The binder covers a mostly helical surface of the ErpK protein from Capnocytophaga, where isoleucines, leucines, glycines and a terminal phenylalanine lie beside polar and charged residues. It is a minibinder of 81 residues in three helices.

Target sequence: MDKEQFLKEAQDKISALTEKISTLTESLGLQTGDLKEKAQEEINKLLADKSSLTEKLEALKNLSGDKWEEAKDAFNEISSGNISDGIQKGINSLKNLF

Starting binder: SLAEFQRLQAESVERAATLIRQKKRAGGMTDAEVMSSAMNQVIREVENDPGIKSPALRQDMKIWLKNLKKEMLKVIARKAQ

Structure prediction before any mutation:
Amino acid sequence: MDKEQFLKEAQDKISALTEKISTLTESLGLQTGDLKEKAQEEINKLLADKSSLTEKLEALKNLSGDKWEEAKDAFNEISSGNISDGIQKGINSLKNLF
Amino acid sequence: SLAEFQRLQAESVERAATLIRQKKRAGGMTDAEVMSSAMNQVIREVENDPGIKSPALRQDMKIWLKNLKKEMLKVIARKAQ
């Protein structure tokens, strides 16, 4: 994947995250109690992810060569912020084979 | 979608387990070599799977599998120590 295509896809991911934050924020006003508190925690996590991805995307625009590849990998780890979902299940399934 | 990601995760883990059992049965590799060989093969299969229609989903699966490999290599290393 070339750099310009990757940057466009990265911008699209940040825009989608912004939309998700907006949707959750609107639904927050309809919730009370523990559900509101849990929704706020999710929004805070998404805001932190958005801030980190935005910062790394700006840094990526100025990189080339091996540094660009390293920063691209770091960006992909953050943009897949829910990637930890299922890792423990995967570990539990495989660890007993060793 | 999240459901599709979870389905692919489960399928990939089952495939990895099958490969691990086969490679251990064949012998000649350490546990770390078995894990790396099996996970690298599953990652290649995801890279080339025409059934994954979404490039974003394919990329998420590749990252997930690389992370799982990394975590499992830590588990194996701790058992060897």
């Amino acid at each position: 994947m070339d750099k310009e295509q990757f940057l466009k896809e990265a911008q699209d991911k940040i825009s989608a995250l912004t939309e998700k934050i907006s949707t959750l924020t609107e639904s927050l006003g309809l919730q009370t109690g523990d559900l509101k508190e849990k929704a706020q925690e999710e929004i805070n996590k998404l805001l932190a992810d958005k801030s980190s991805l935005t910062e790394k995307l700006e840094a990526l625009k100025n990189l080339s060569g091996d540094k660009w590849e390293e920063a691209k990998d770091a960006f992909n780890e953050i943009s897949s912020g829910n990637i930890s979902d299922g890792i423990q299940k995967g570990i539990n399934s495989l660890k007993n084979l060793f | 979608s999240l459901a599709e990601f979870q389905r692919l995760q489960a399928e990939s883990v089952e495939r990895a387990a099958t490969l691990i059992r086969q490679k251990k049965r064949a012998g000649g590799m350490t546990d770390a070599e078995v894990m790396s060989s099996a996970m690298n093969q599953v990652i290649r299969e995801v890279e080339n799977d025409p059934g994954i229609k979404s490039p974003a989903l394919r990329q998420d699966m590749k990252i997930w599998l690389k992370n799982l490999k990394k975590e499992m290599l830590k588990v194996i290393a701790r058992k060897a120590q």

All structures and changes in binding here are computer predictions, not laboratory measurements. Each step mutates the baseline, the best binder so far, and a variant is carried forward only if it ranks higher.

Step 1 makes E71R+V75R+I76Y+K79Y in helix 3. The original residues lie along target I91, K95 and F98, with K79 hydrogen bonding to the K95 backbone. Predicted binding is reduced. The variant cannot be placed reliably on the target, perhaps because several bulky replacements crowd one end of the helix.

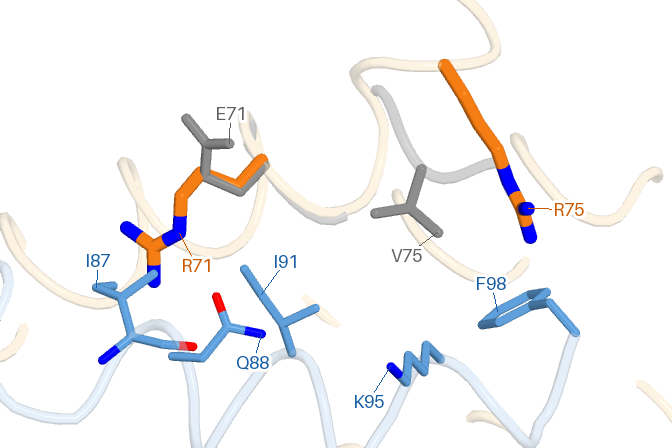
E71R+V75R overlaid on the baseline pose near target I91 and K95, with old side chains gray, new ones orange and target residues blue. Each close-up shows one of several predicted models, with close polar atoms joined by dashes; the text goes by what most predictions agree on, which may be fewer bonds.

Step 2 is I20N+D60A+I63G+K79R. Binder I20 rests against target L97 and F98, D60 and I63 meet target I83, and K79 bonds to the target backbone. The variant ranks lower. Its binding position is uncertain, plausibly because asparagine and glycine remove nonpolar surface from two separate patches.

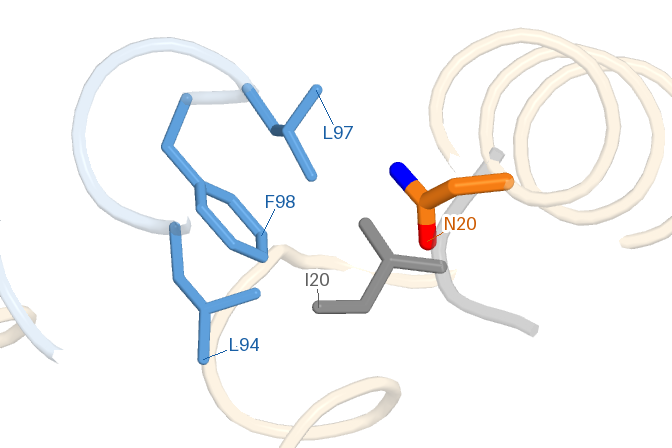
I20N overlaid on the baseline pose beside target L94, L97 and F98.

Step 3, L2G, removes a side chain at the start of helix 1 that only grazes target D85. The mutation is predicted to be advantageous and enters the baseline. G2 has no lasting contact, and binder W64 loses its packing against target I83, so the contacts do not explain the gain.

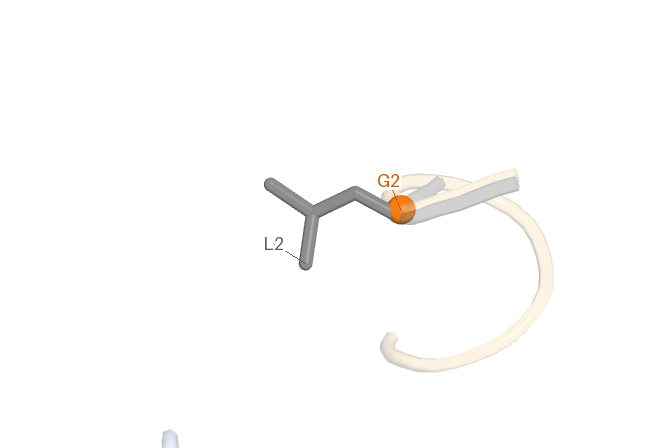
L2G, with the old binder overlaid on the new pose and no target residue near enough to draw.

Step 4 combines M35L+W64F+N67Q+E71S. In helix 2, M35 touches target F98. In helix 3, W64 covers target G86 and I87 and bonds to the D85 backbone, N67 bonds to target S52, and E71 meets target I91. Predicted binding is greatly improved, and all four mutations are kept.

The binder shifts position. L35 and F64 keep their predecessors' packing partners, Q67 lies against target N44, A48 and I87, and S71 bonds to target E41 while still touching I91. In helix 1, Q9 loses its bond to target D85, but the G2 backbone bonds to target E77 and F5 gains target I78 and N82. The new seating probably accounts for the gain, though no single mutation can be credited.

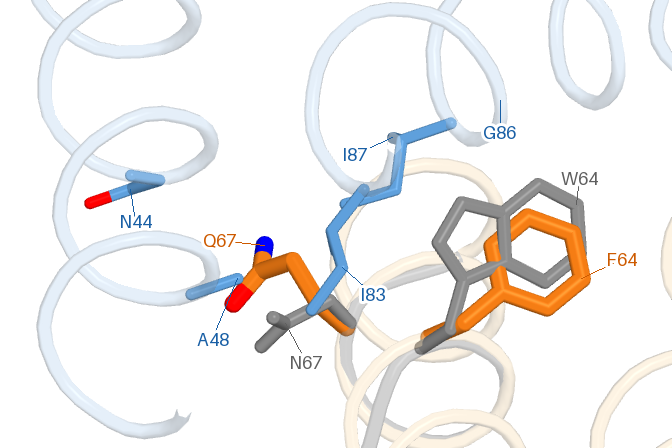
W64F+N67Q near target N44, A48, G86 and I87, with the old binder overlaid on the new pose.

Step 5 tries F5H+V34F+Q59R+I76V. Binder F5 sits among target I78, N82 and I83, V34 and I76 touch target F98, and Q59 bonds to target E55. The modelled interaction gets much weaker. H5 and R59 hold no steady contacts, F34 only brushes F98, and V76 retains it. Binder Q9 and D60 also lose hydrogen bonds. A smaller, more polar ring at position 5 may suit the target's isoleucines poorly.

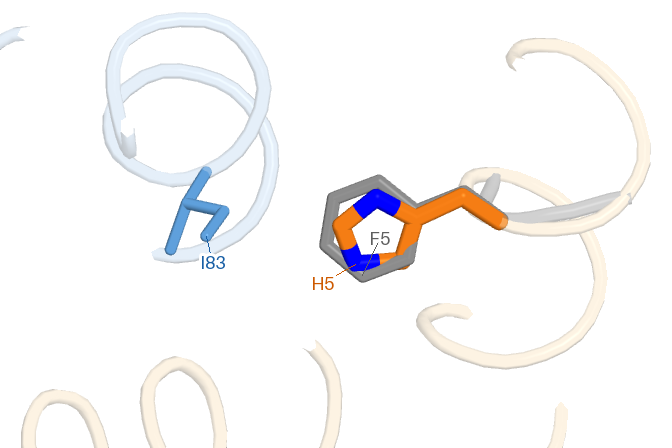
F5H near target I83, with the old binder overlaid on the new pose.

Step 6 makes Q6Y+A17Y+Q67S+M72D. Q6 and A17 are peripheral, whereas Q67 spans target N44, A48 and I87, and M72 nestles among target I91, L94, K95 and F98. The set is predicted to be severely damaging. No dependable arrangement emerges. One likely cost is burying aspartate, which must shed water to enter a largely hydrophobic site.

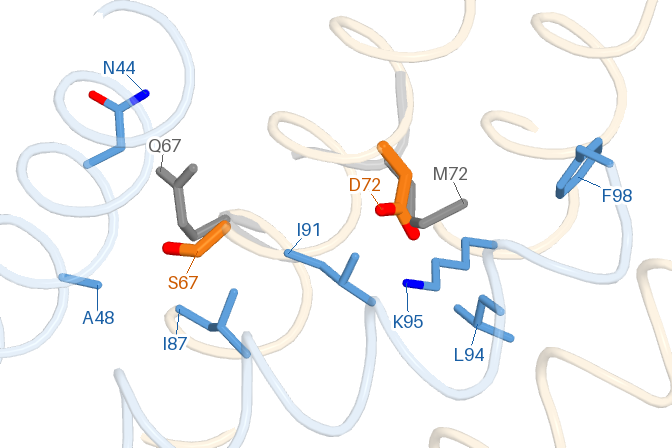
M72D+Q67S overlaid on the baseline pose near target A48, I87, I91, L94 and F98.

Step 7 is V13M+I20M+M72Y. In helix 1, V13 touches target G90 and L94, and I20 touches target L97 and F98, next to the site occupied by binder M72. The change is predicted to stabilize the complex, and this variant becomes the baseline. M13 keeps L94, M20 adds it, and Y72 retains methionine's partners. Binder L35 also reaches L94 and F5 gains target E77, although S71 and K79 each give up a contact. Together, the new side chains may fill the space around L94 better.

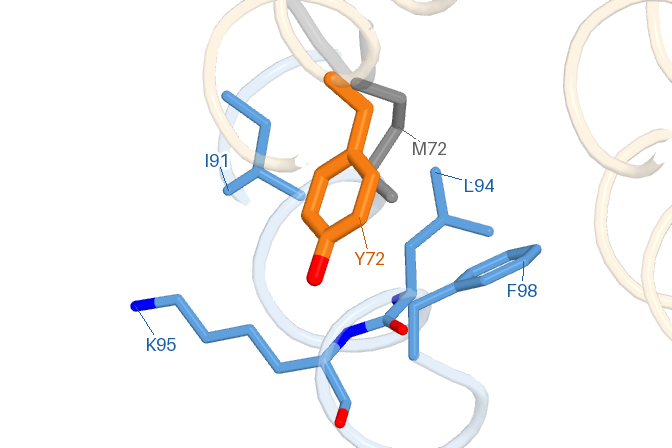
M72Y among target I91, L94, K95 and F98.

Step 8 introduces F5M+Q59R+R78Y. F5 contacts target E77, I78, N82 and I83, Q59 now just skims target E55, and R78 forms a salt bridge with target E37. The variant ranks far lower. Its placement is unresolved. Tyrosine cannot keep the salt bridge and methionine lacks a flat ring, and either loss could matter.

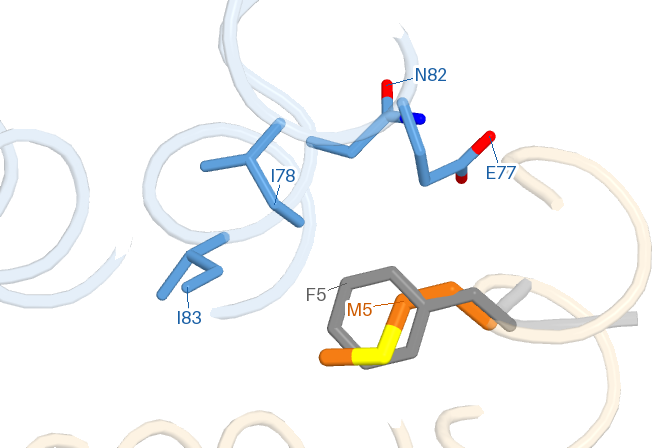
F5M overlaid on the baseline pose among target E77, I78, N82 and I83.

Step 9 restores a starting residue with Q67N, where glutamine lies against target A48 and I87. Predicted binding is sharply reduced, and no reliable complex is found. Asparagine has the same amide but is one methylene shorter. It was accommodated before step 4, so the extra reach seems to matter in the shifted arrangement.

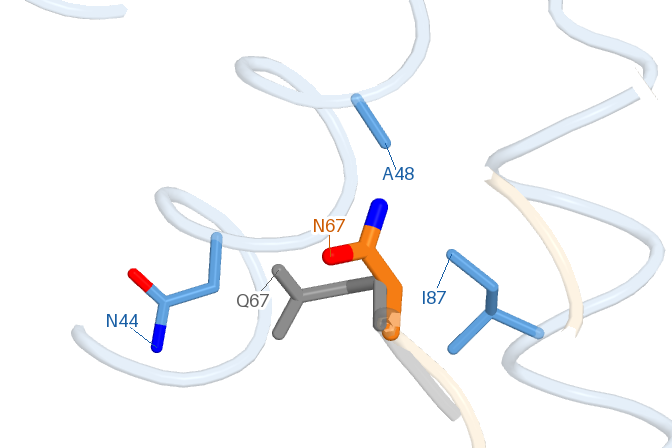
Q67N overlaid on the baseline pose near target N44, A48 and I87.

Step 10 makes S1A+A17K+D31S. S1 and A17 lightly touch target E77 and L97 respectively, and D31 leans on target F98. The set is predicted to destabilize the complex strongly. Yet A1 and S31 keep those contacts, and K17 rests on L97 and bonds to target S93. Binder L35 loses target L94, but the contacts do little to explain so large a drop.

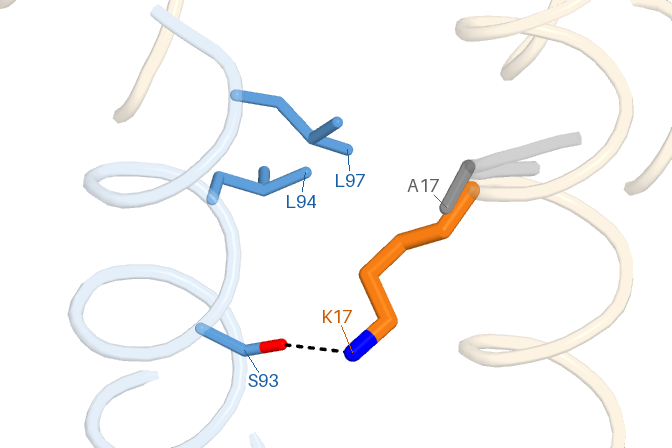
A17K beside target S93, L94 and L97.

Step 11, I63L, swaps isomers at a helix 3 position touching target A48, S52 and I83. The modelled interaction becomes far weaker. L63 keeps only A48, while binder F5 loses target E77 and Q67 loses A48. Size and hydrophobicity hardly change, so the fit appears to depend on where the side chain branches.

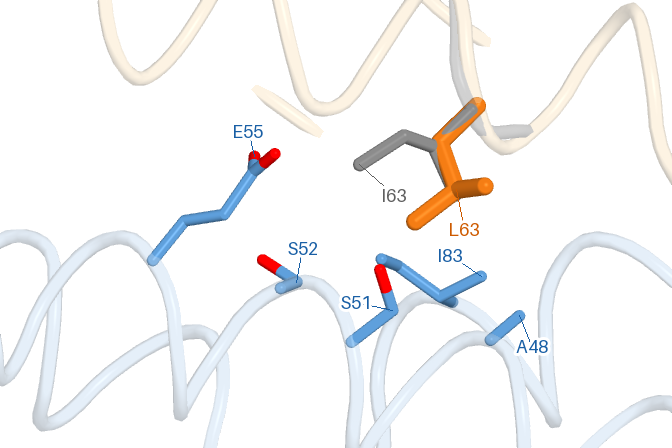
I63L near target A48, S52 and I83.

Step 12 combines G2L+A56L+Y72M. G2 bonds through its backbone to target E77, A56 grazes target K56 and A74, and Y72 lies among target I91, L94, K95 and F98. The variant ranks much lower. Both leucines add contacts and M72 keeps tyrosine's partners, but binder F5 loses target E77 and L35 loses target L94. The cause is unclear, but added contacts evidently need not improve a prediction.

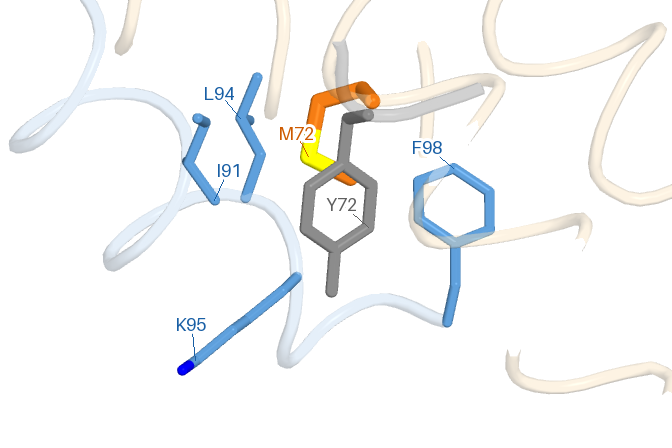
Y72M among target I91, L94, K95 and F98.

Step 13 is D60E+K74T+K79G, all in helix 3. D60 hydrogen bonds to target S52, forms a salt bridge with target K56, and touches target I78 and I83. K74 brushes target N44, and K79 bonds to the backbone of target F98. Predicted binding falls steeply, and the binder has no trustworthy placement. Glutamate may disturb the network around position 60, while threonine and glycine may weaken the helix.

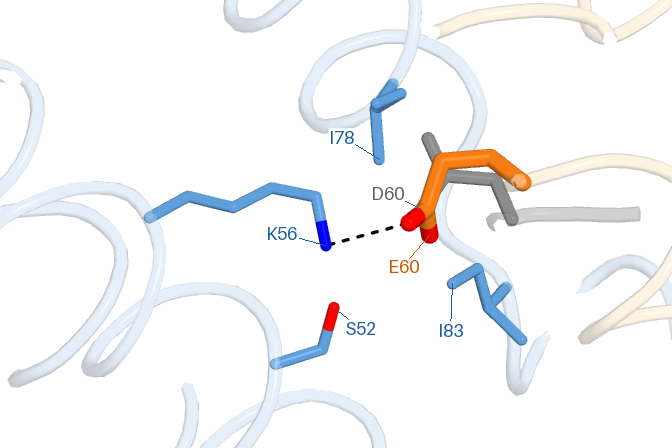
D60E near target S52, K56, I78 and I83.

Step 14 tries G2L+Q59I+Q67M+Y72M. In order, the old residues meet target E77, the edge of E55, A48 and I87, and the patch around L94. The combination is predicted to be highly damaging. L2 touches target N82 but lacks the E77 bond, I59 meets target E55 and K56, and both methionines keep the existing partners. Binder F5, L35 and I63 each lose a contact, suggesting a disturbed fit beyond the mutated sites.

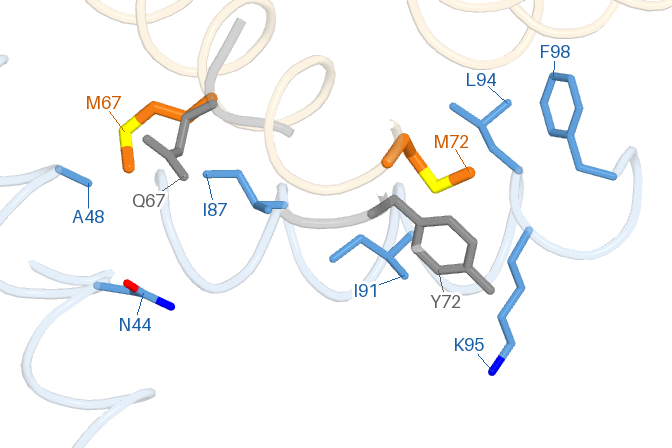
Y72M+Q67M near target A48, I87, I91, L94 and F98.

Step 15 makes A17L+D31W+I63H+Q67H. A17 borders target L97, D31 touches target F98, and I63 and Q67 connect target A48 to I83 and I87 respectively. Predicted binding is greatly reduced. No convincing docking remains, possibly because rigid, polar histidine rings fit poorly between these target helices, though the other enlargements could contribute.

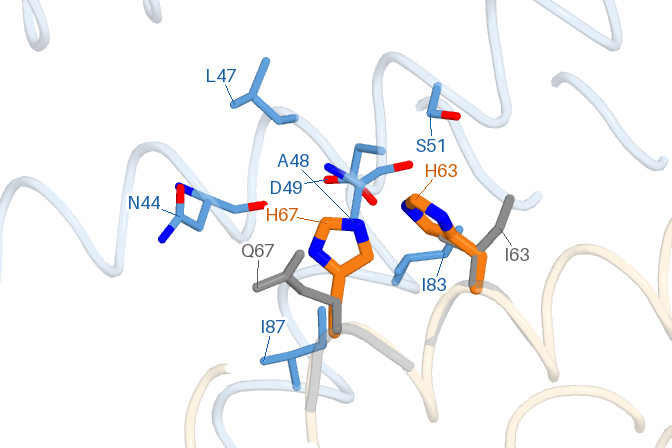
I63H+Q67H overlaid on the baseline pose near target N44, A48, I83 and I87.

Step 16 installs methionines through L35M+Q67M+Y72M. L35 and Y72 both reach target L94 and F98, while Q67 contacts target A48 and I87. The modelled interaction gets weaker. M35 loses L94, M67 trades I87 for target N44, and M72 loses F98. These flexible chains may reproduce the baseline's shape imperfectly.

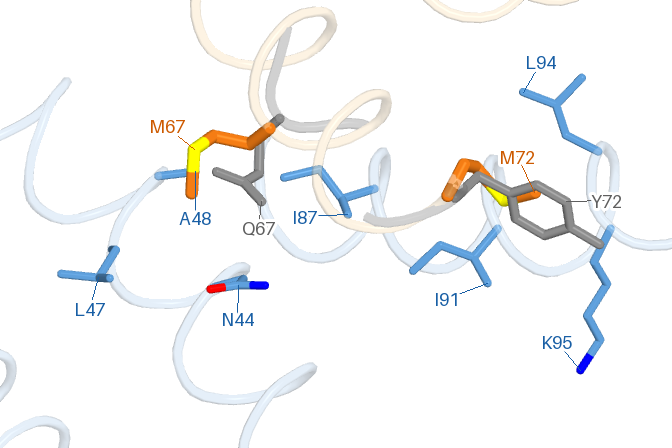
Y72M+Q67M near target N44, A48, I91, L94 and K95.

Step 17 is M13V+K69E+S71E+Y72M. M13 and Y72 share target L94, K69 has no regular partner, and S71 skims target I87 and I91. The variant ranks lower. V13 and M72 recover their starting contacts, E69 stays unengaged, and binder L35 loses L94. E71 touches I91 and bonds to target N44 but sits near target E41, where repulsion between like charges may offset that bond.

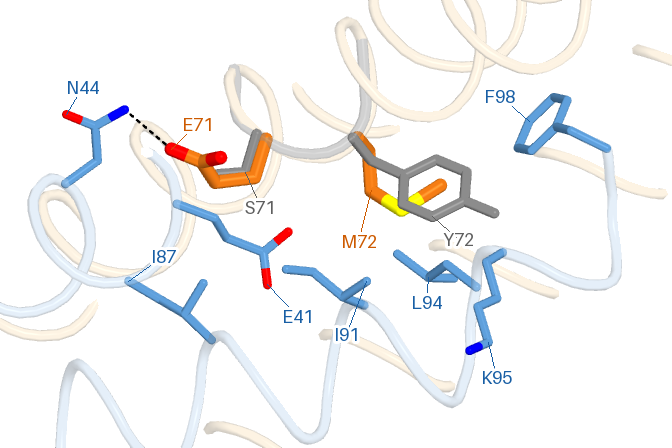
Y72M+S71E near target E41, N44, I91 and L94.

Step 18 isolates D60E, at the aspartate that engages target S52, K56, I78 and I83. The mutation is predicted to destabilize the complex severely, and the binding position becomes uncertain. One extra methylene probably carries the carboxylate out of register with its partners, which could by itself account for step 13.

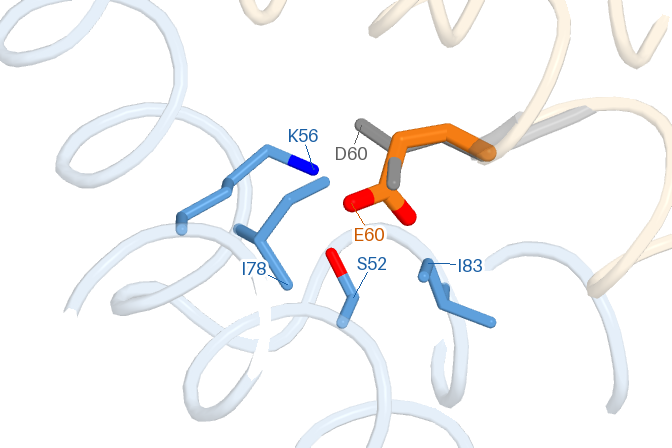
D60E overlaid on the baseline pose among target S52, K56, I78 and I83.

The best design is the baseline from step 7. It carries L2G+V13M+I20M+M35L+W64F+N67Q+E71S+M72Y, ranks far above the start, and has a confidently predicted interface.

Final binder: SGAEFQRLQAESMERAATLMRQKKRAGGMTDAEVLSSAMNQVIREVENDPGIKSPALRQDMKIFLKQLKKSYLKVIARKAQ

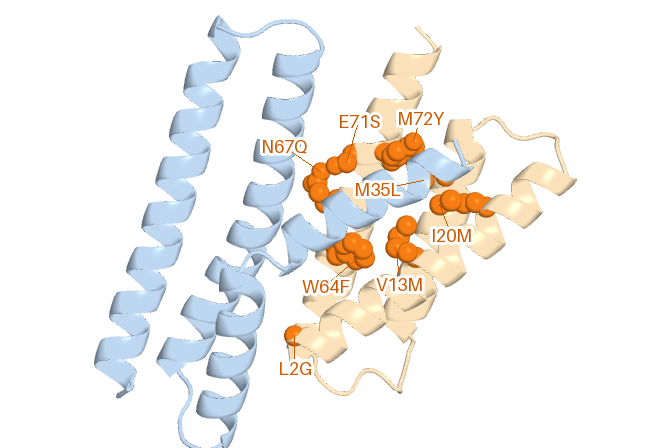
The final complex, with the target pale blue, the binder pale orange and side chains that differ from the start as orange spheres.

Against this target, the predictions favor a precise fit along binder helix 3. Single mutations give the clearest evidence: aspartate over glutamate at 60, facing target S52 and K56; isoleucine over leucine at 63, between target A48 and I83; and glutamine over asparagine at 67, reaching target A48 and I87. In helix 1, glycine is preferred to leucine at 2.

They also favor generous hydrophobic cover of target L94 and its neighbors by binder M13, M20, L35, L68 and Y72, with F64 over target G86 and I87 and F5 against target I78 and I83. At the rim, binder R78 pairs with target E37. These preferences rest on grouped mutations or contacts alone and are less certain. Avoid acidic residues in the hydrophobic patch or beside target E41, and polar replacements at binder positions 5, 20 and 63. Above all, avoid assuming that a conservative swap at 60, 63 or 67 will preserve predicted binding.